# Reading an acidic toxin surface with a nanobody

The target is a bacterial BrnT family toxin, and the binder is a nanobody of 114 residues. Both are numbered sequentially along the chains shown here.

Target, BrnT family toxin: MRAISSIKWTEENVQHIARHGIRPEEVEEVCFNEDNVPFIRSGRENLHYVFGRTYSGRFLFVVAKFARHGEARVITARDMNTWEKNYFKKRGK

Starting nanobody: QVQLVETGGGLVQPGGSLRLSCTASGFTISNKALTWYRQAPGKQRELVAVIYSYGNRTNYTDSVRGRFTISRDNTKNMVYLQMNSLKPEDTAVYYCNVGRRPSWGQGTQVTVSS

In silico complex, binder last:
């Protein structure tokens, strides 16, 4: 599974996730957390579903597209629902 | 090709200061989130500080807040950690990171002892 090394932010995607009460910092925390490693599932068309926690412990779900050199573009981000939290907790080890 | 090399560690007395540097090569640090982690003997690696890619905001683990300052110099492709009011519990190997590296480098040793 490929690691995310950077996120390309645009005014549009920052404003989009702000509608869900989420800041760019929180998405970066989820994607780069080494203490609570994110769980990433690949989808079609370079979509990736990122399940993770912020440094303060917030459970986020991030949809991103991967580009070259480990760069990702955020499509959306929101809090996990109950099923997603259970899925994340059961990801093993 | 892609490397992050930590320098600036050393032996210092409690209350002292050190400035760690992280030199990036093979990529630019502009628009990337940069972090410092540390690992003390027998302990798990822990986050110390982050400088985020958007807006250059920063965050710190509680035990270092107010004492440590992360910063970056995009023109020199370097990340810094200014460590003030050092305590024995700050003794560790310090690592810098961009995103989630596939493996950790050697880091730089910081030892705080009288």
């Amino acid at each position: 599974m490929r690691a995310i090394s950077s996120i390309k932010w645009t005014e549009e995607n920052v404003q989009h996730i702000a509608r869900h009460g989420i800041r760019p910092e929180e998405v970066e925390e989820v994607c780069f957390n080494e203490d609570n490693v994110p769980f990433i599932r690949s989808g079609r068309e370079n979509l990736h579903y990122v399940f993770g926690r912020t440094y303060s412990g917030r459970f986020l779900f991030v949809v991103a597209k991967f580009a070259r050199h480990g760069e990702a573009r955020v499509i959306t981000a929101r809090d996990m629902n109950t099923w997603e939290k259970n899925y994340f907790k059961k990801r093993g080890k | 090709q892609v490397q992050l090399v930590e320098t600036g560690g050393g032996l210092v007395q409690p209350g002292g200061s050190l400035r760690l540097s992280c030199t990036a090569s093979g990529f630019t640090i502009s628009n990337k989130a940069l972090t410092w982690y540390r690992q003390a003997p027998g302990k798990q690696r822990e986050l110390v500080a982050v400088i985020y890619s958007y807006g250059n905001r920063t965050n710190y683990t509680d035990s270092v807040r107010g004492r440590f300052t992360i910063s970056r110099d995009n023109t020199k492709n370097m990340v810094y950690l200014q460590m003030n009011s050092l305590k024995p519990e700050d003794t560790a190997v310090y690592y810098c990171n961009v995103g989630r590296r596939p493996s950790w480098g050697q880091g730089t040793q910081v030892t705080v002892s009288s």

Every structure and every binding effect described here is computed, not measured in a laboratory. BrnT toxins are ribonucleases that bacteria keep in check with a partner antitoxin.

The site on the toxin mixes acid and grease. Glu25, Glu28 and Glu29 form one acidic stretch, and Glu34 and Asp35 form another. Among them lie nonpolar and aromatic residues: Trp9, Val14, Pro24, Phe32 and Tyr55. Ser5 and Ser6 add a small polar patch.

The starting nanobody meets this surface with three loops and part of its framework. In CDR2, Tyr52 covers the first acidic stretch, Tyr54 sits among Trp9, Val14 and Pro24, and Arg57 pairs with Glu25. In CDR3, Arg100 pairs with Glu34. Binder residues Ala33, Tyr37, Val50, Leu47 and Trp104 fill in around Phe32, Glu34 and Tyr55.

## S53Y, Y54S and R57I

What happens when three neighbouring CDR2 residues change together? In the starting nanobody, Ser53 hydrogen-bonds to the toxin's Glu28 through both backbone and side chain. Tyr54 fills the pocket of Trp9, Val14 and Pro24, while Arg57 forms a salt bridge with Glu25, though the toxin's Arg23 is also close.

The predicted effect is strongly negative, and the starting nanobody remains the running best. The candidate has no reliable modelled placement, so its new contacts cannot be read. One likely factor is the loss of both an aromatic ring and a positive charge, but the three mutations cannot be separated.

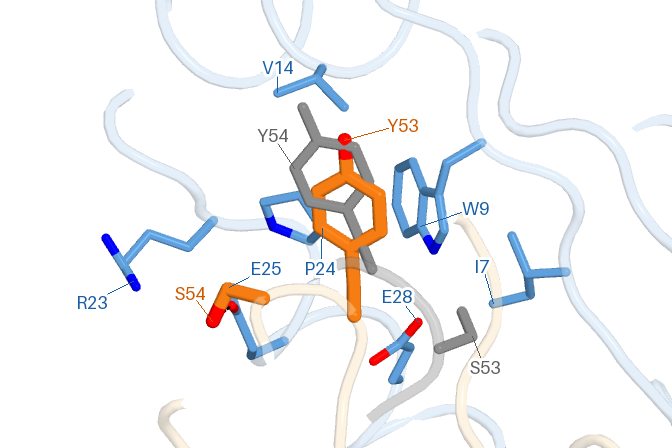
S53Y and Y54S near the toxin's Trp9, Val14, Pro24 and Glu28, with the old side chains in gray, the new ones in orange and the target's residues in blue. Each close-up shows one of several predicted models, with close polar atoms joined by dashes; some don't hold up in repeat predictions, and the text doesn't count them.

## A33P, Y52N and G99I

Can three loops each take a new residue at once? Ala33 in CDR1 rests against the toxin's Phe32. Tyr52 in CDR2 lies over Glu25, Glu28 and Glu29, with a hydrogen bond to Glu29. Gly99 in CDR3 only grazes Ser5, Phe32 and Glu34.

Again the predicted effect is strongly negative, and the running best is unchanged. The model finds no dependable pose for this candidate. Asparagine is much smaller than tyrosine and has no ring, which may cost contact at position 52, but proline and isoleucine could be just as responsible.

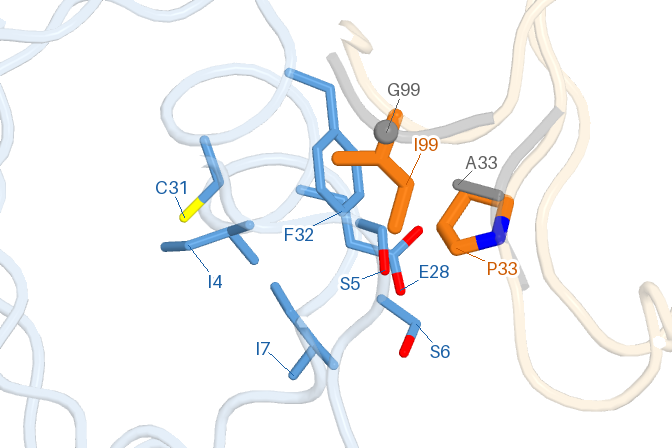
A33P and G99I, with the variant laid onto the earlier design's pose, near the toxin's Ser5, Phe32 and neighbouring residues.

## Y52W and R100H

Would a larger aromatic in CDR2 and a histidine in CDR3 suit the site? Tyr52 has the contacts just described. Arg100 reaches Phe32, Glu34, Val37 and Pro38 on the toxin, and forms a salt bridge with Glu34.

The predicted effect is strongly negative, so the starting nanobody is still the running best. No trustworthy pose emerges here either. Histidine is a weaker partner for an acid than arginine because it is often uncharged, which may contribute. The tryptophan was not tested alone, so its share is unknown.

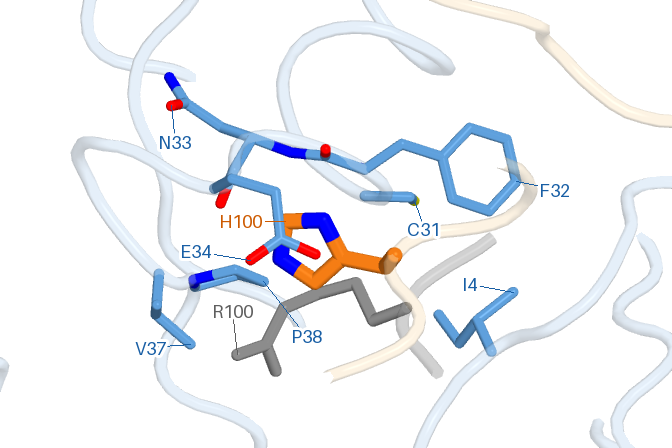
R100H beside the toxin's Phe32, Glu34, Val37 and Pro38.

## Y52F

What does the hydroxyl group of Tyr52 contribute? Phenylalanine keeps the ring and removes only that group. Before the mutation, Tyr52 touches Glu25, Glu28 and Glu29 and hydrogen-bonds to Glu29.

The predicted effect is negative, and the running best does not change. Phe52 still covers the same three glutamates, but the hydrogen bond to Glu29 is gone. As this is a single mutation, the comparison is clean: the polar hydroxyl probably matters against such an acidic surface.

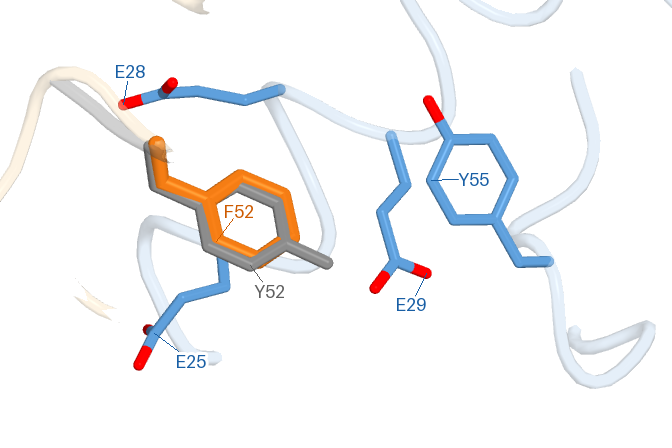
Y52F over the toxin's Glu25, Glu28 and Glu29.

## R57G

Is the Arg57 side chain needed? It packs against the toxin's Glu25 and forms a salt bridge with it, but it also sits near Arg23, which carries the same charge. Glycine removes the side chain altogether.

Here the predicted effect is positive, and the candidate becomes the running best. Gly57 makes no lasting contact with the toxin. The contacts alone do not explain why losing a salt bridge helps; relief from the repulsion of Arg23 is one possibility.

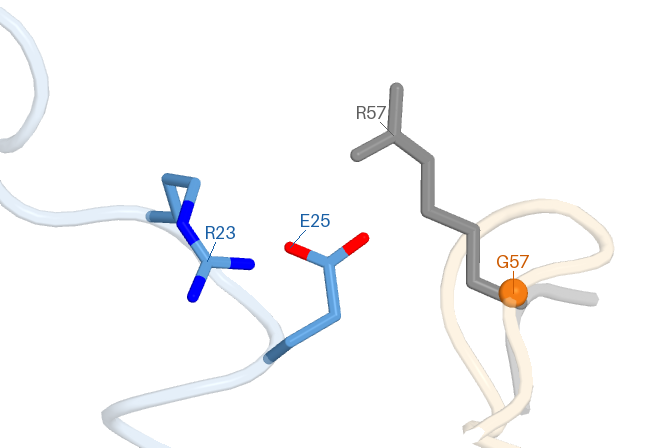
R57G near the toxin's Arg23 and Glu25.

## A33R

Can CDR1 carry a long, charged side chain in the middle of the interface? In the running best, Ala33 simply rests against the toxin's Phe32, with Arg100 still in place nearby.

The predicted effect is negative, and the R57G design stays as the running best. Arg33 keeps the contact with Phe32 and adds a hydrogen bond to Tyr55. Elsewhere, Val50 loses its contact with Tyr55, and the backbone of Tyr54 loses its hydrogen bond to Glu28. The larger side chain may disturb its surroundings more than its new bond repays.

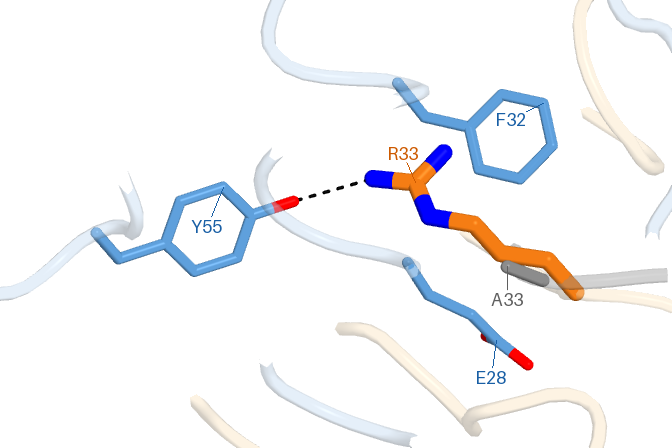
A33R near the toxin's Glu28, Phe32 and Tyr55.

## T35Y and R100Y

What if tyrosine enters both CDR1 and CDR3? Thr35 makes only marginal contact with the toxin's Tyr55. Arg100 touches Cys31, Phe32, Glu34, Val37 and Pro38, and holds its salt bridge with Glu34.

This pair has a strongly negative predicted effect, leaving the running best as it was. Tyr35 now contacts Phe32, but Tyr100 does little more than brush Ile4 and Phe32. Val50 loses Tyr55, and Asn97 loses a hydrogen bond to Glu34. Losing the positive charge opposite Glu34 is a plausible part of the cost, though Tyr35 may share the blame.

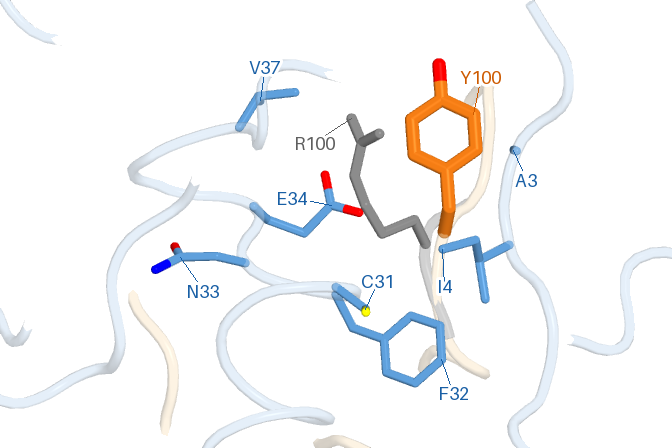
R100Y near the toxin's Ile4, Phe32 and Glu34.

## A33R, T35I and R100Y

How do Arg33 and Tyr100 behave together, with isoleucine at position 35? The old residues are those of the running best: Ala33 against Phe32, Thr35 barely reaching Tyr55, and Arg100 paired with Glu34.

The predicted effect is positive, and this candidate becomes the running best. Arg33 now forms a salt bridge with the toxin's Glu34, along with hydrogen bonds to Tyr55 and the backbone of Phe32. Ile35 packs against Tyr55, and Tyr100 moves to Ser5. Arg33 may take over the charge pairing that Arg100 gives up. The three mutations were not separated, so the gain belongs to the set.

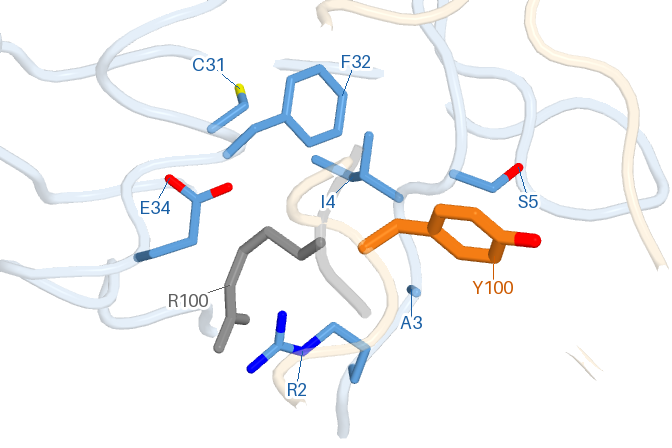
R100Y near the toxin's Ser5, Phe32 and Glu34.

## G57R

Does arginine at position 57 matter in this new setting? Gly57 has no steady contact with the toxin, and the mutation restores the original residue.

The predicted effect is roughly neutral, so the running best keeps Gly57. Arg57 packs against Glu25 and forms its salt bridge again. Attraction to Glu25 and repulsion from Arg23 may nearly cancel here, although the contacts do not show why the balance differs from the earlier R57G comparison.

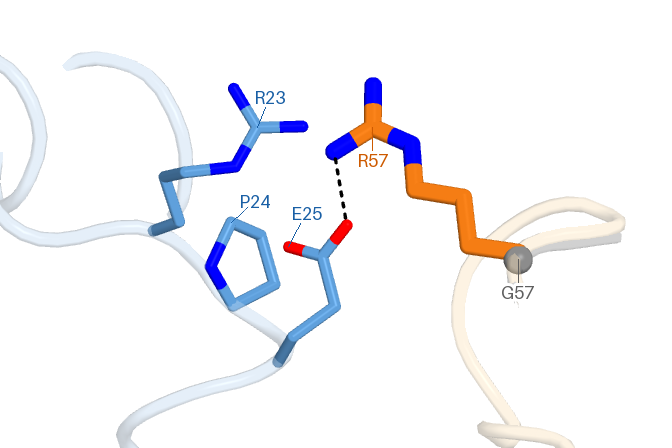
G57R near the toxin's Arg23, Pro24 and Glu25.

## S53A and G57R

What changes if the same arginine arrives with alanine at position 53? Ser53 hydrogen-bonds to the toxin's Glu28 through both backbone and side chain, while Gly57 contacts nothing steadily.

The predicted effect is positive, and the candidate becomes the running best. Ala53 keeps the backbone hydrogen bond to Glu28 but loses the side-chain one, and Arg57 regains its salt bridge with Glu25. Since G57R alone was about neutral, S53A probably matters to the gain, either by itself or in combination. One possible reason is that alanine does not need to bury a polar hydroxyl.

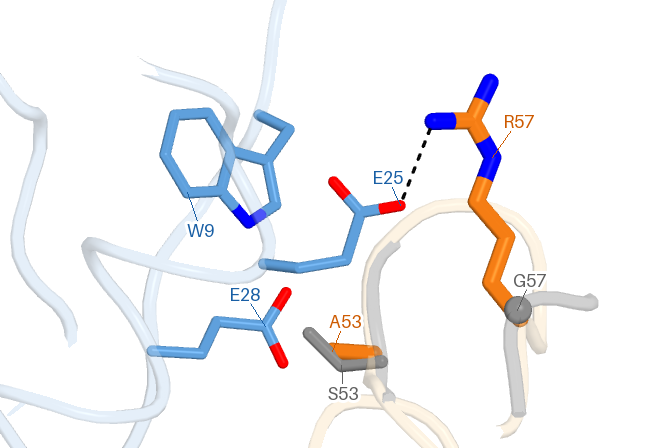
S53A and G57R near the toxin's Trp9, Glu25 and Glu28.

## R33H and G99S

Can histidine replace Arg33 while serine replaces Gly99? Arg33 touches the toxin's Glu28 and Phe32, pairs with Glu34, and hydrogen-bonds to Tyr55 and the backbone of Phe32. The backbone of Gly99 hydrogen-bonds to Glu34.

The predicted effect is strongly negative, and the running best stands. The model gives no secure placement to read. Histidine's shorter reach and weaker positive charge may undercut the link to Glu34, but the serine could also be at fault.

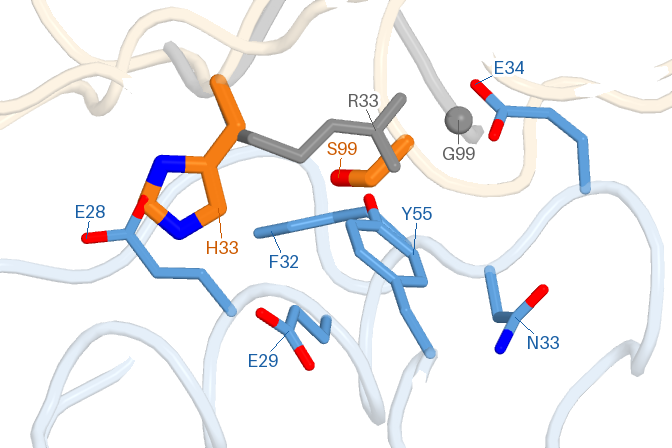
R33H and G99S, with the variant laid onto the earlier design's pose, near the toxin's Phe32, Glu34 and Tyr55.

## N31D

What does a negative charge do at the edge of CDR1? Asn31 makes only slight contact with the toxin's Ser6 and Ile7.

The predicted effect is close to zero, and the running best is retained. Asp31 packs against Ser6 but comes near Glu71, another negative charge on the toxin. The added contact and the repulsion may offset each other.

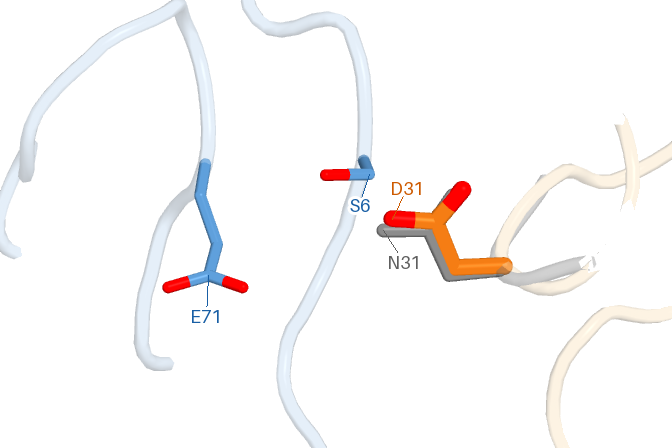
N31D near the toxin's Ser6 and Glu71.

## Y52D, R57K and V98P

How does the nanobody respond to an acid in CDR2, a different positive charge beside it and a proline in CDR3? Tyr52 covers Glu25, Glu28 and Glu29 and bonds to Glu29. Arg57 pairs with Glu25, and Val98 lightly touches Phe32 and Glu34.

The predicted effect is strongly negative, so the running best remains. The nanobody adopts a different pose, in which none of the three new residues keeps a steady contact with the toxin. Placing Asp52 among glutamates would be expected to cause repulsion, but the trial does not isolate it from the other two mutations.

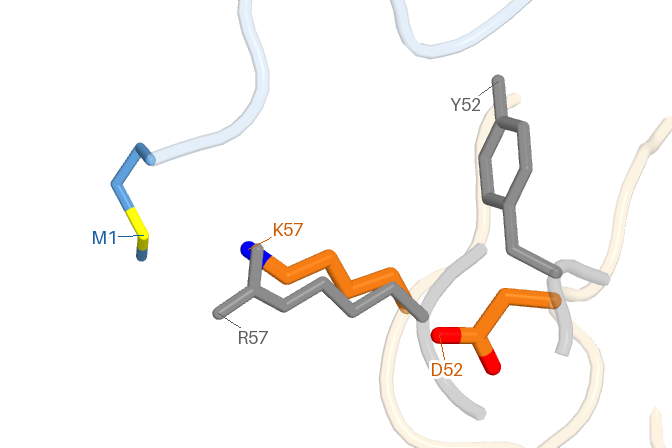
Y52D and R57K, with the old binder laid onto the new pose, near the toxin's Met1.

## I35V and G99L

Is a slightly smaller residue at 35 compatible with a much larger one at 99? Ile35 packs against the toxin's Tyr55, and the backbone of Gly99 hydrogen-bonds to Glu34.

The predicted effect is strongly negative, and the running best holds. The pose shifts: Val35 loses its steady contact, while Leu99 packs against Ser5. Lys32 leaves Ser5 and Ser6, and Arg33 loses its bond to the backbone of Phe32. Leucine's bulk may force the shift, though valine's part is unresolved.

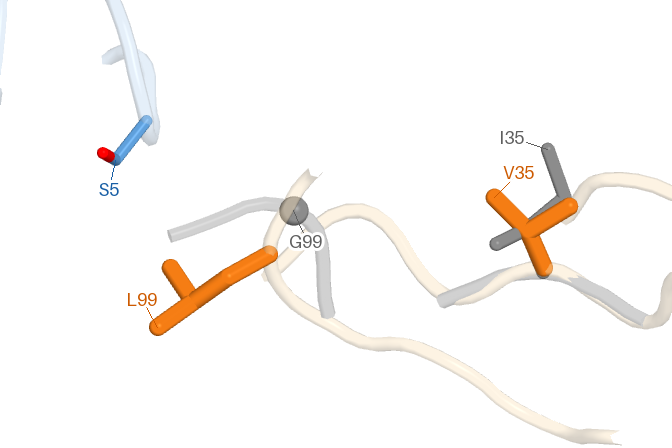
I35V and G99L, with the old binder laid onto the new pose, near the toxin's Ser5.

## V50I

Does one extra carbon matter at position 50? Val50, in CDR2, packs against the toxin's Tyr55.

The predicted effect is strongly negative, and the running best is unaltered. Ile50 still meets Tyr55, yet Lys32 loses Ser5 and Ser6, and Tyr37 loses Asp35. Isoleucine's added size may be poorly accommodated, with the cost appearing elsewhere in the interface.

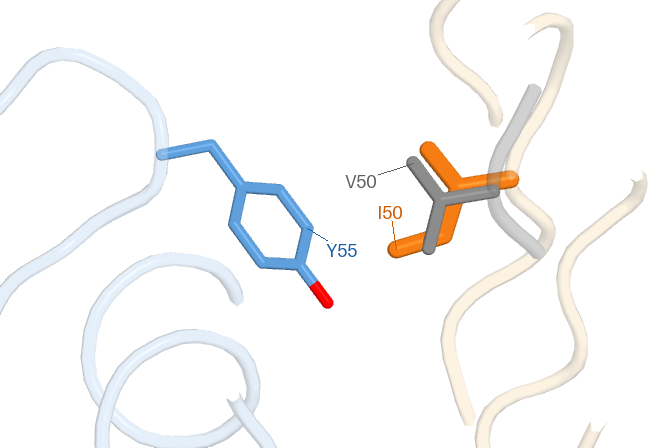
V50I against the toxin's Tyr55.

## A53S and Y100F

What if serine returns at 53 while Tyr100 loses its hydroxyl? Ala53 bonds to Glu28 through its backbone, and Tyr100 packs against Ser5.

The predicted effect is about neutral, leaving the running best in place. Ser53 regains its side-chain hydrogen bond to Glu28. Phe100 touches Met1, Ser5 and Phe32, and its backbone bonds to the backbone of Arg2. These extra contacts bring no clear predicted gain, and the pair may hide opposing effects.

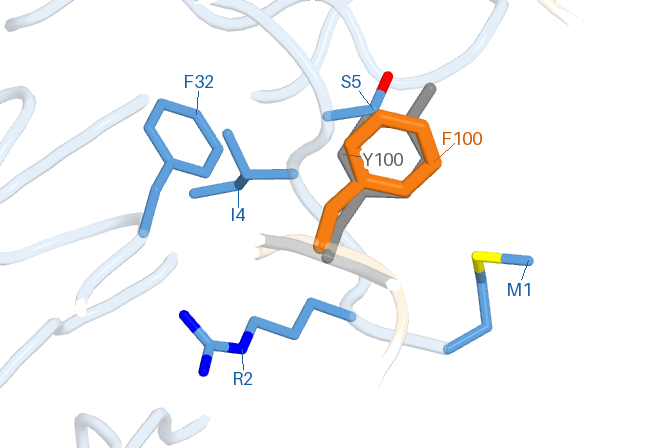
Y100F near the toxin's Met1, Arg2, Ser5 and Phe32.

## Y52D and N97T

Can aspartate work at position 52 when threonine replaces Asn97? Tyr52 covers the three glutamates and bonds to Glu29, while Asn97 packs against Glu34.

The predicted effect is strongly negative, and the running best does not move. The candidate has no pose firm enough to interpret. Negative charge facing negative charge is a likely contributor, with the role of Thr97 unknown.

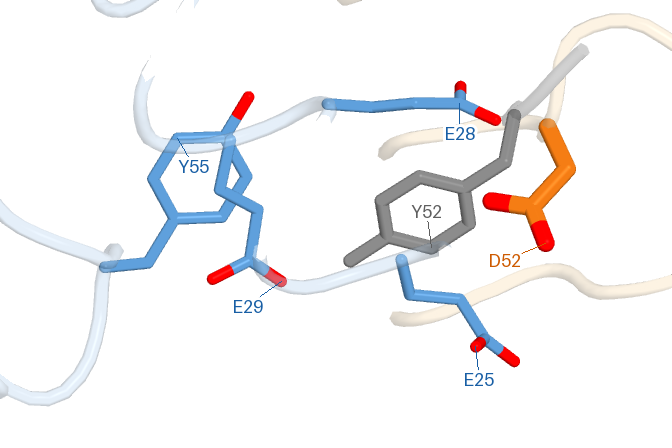
Y52D, with the variant laid onto the earlier design's pose, near the toxin's Glu25, Glu28 and Glu29.

## The final design

The overall best is the design reached with S53A and G57R. It differs from the starting nanobody by A33R, T35I, S53A and R100Y, with the original Arg57 back in place. Its predicted improvement over the start is large, and its modelled interface is confident.

Final nanobody: QVQLVETGGGLVQPGGSLRLSCTASGFTISNKRLIWYRQAPGKQRELVAVIYAYGNRTNYTDSVRGRFTISRDNTKNMVYLQMNSLKPEDTAVYYCNVGYRPSWGQGTQVTVSS

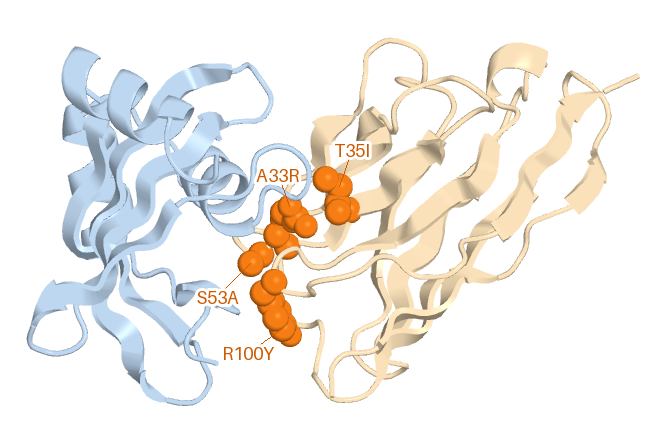
The whole final complex, with the target in pale blue, the binder in pale orange and the side chains that differ from the start as orange spheres.

## What this target wants from a binder

The predictions favor tyrosine at binder position 52, where a ring and a hydroxyl meet Glu25, Glu28 and Glu29. Phenylalanine alone is worse, and every candidate with asparagine, tryptophan or aspartate there falls far behind, though always alongside other mutations. An acid facing this stretch looks especially unwise.

Glu34 appears to want a positive partner. Arg100 fills that role at first and Arg33 does later, but Arg33 is unfavorable when added alone beside Arg100. The predictions favor treating positions 33, 35 and 100 as a set: arginine, isoleucine and an aromatic residue.

Near Tyr55, a modest nonpolar residue suits position 50, and valine is preferred to isoleucine. Tyr54 fills the pocket of Trp9, Val14 and Pro24; its only replacement fails within a triple mutation, so its importance is likely but unproven.

Position 53 tolerates alanine or serine while its backbone holds Glu28, with a possible edge for alanine. Position 57 depends on context: arginine can pair with Glu25, but Arg23 is close by. Glycine is the cautious choice at 99, since isoleucine, serine and leucine all appear in strongly disfavored candidates, although none was tested alone.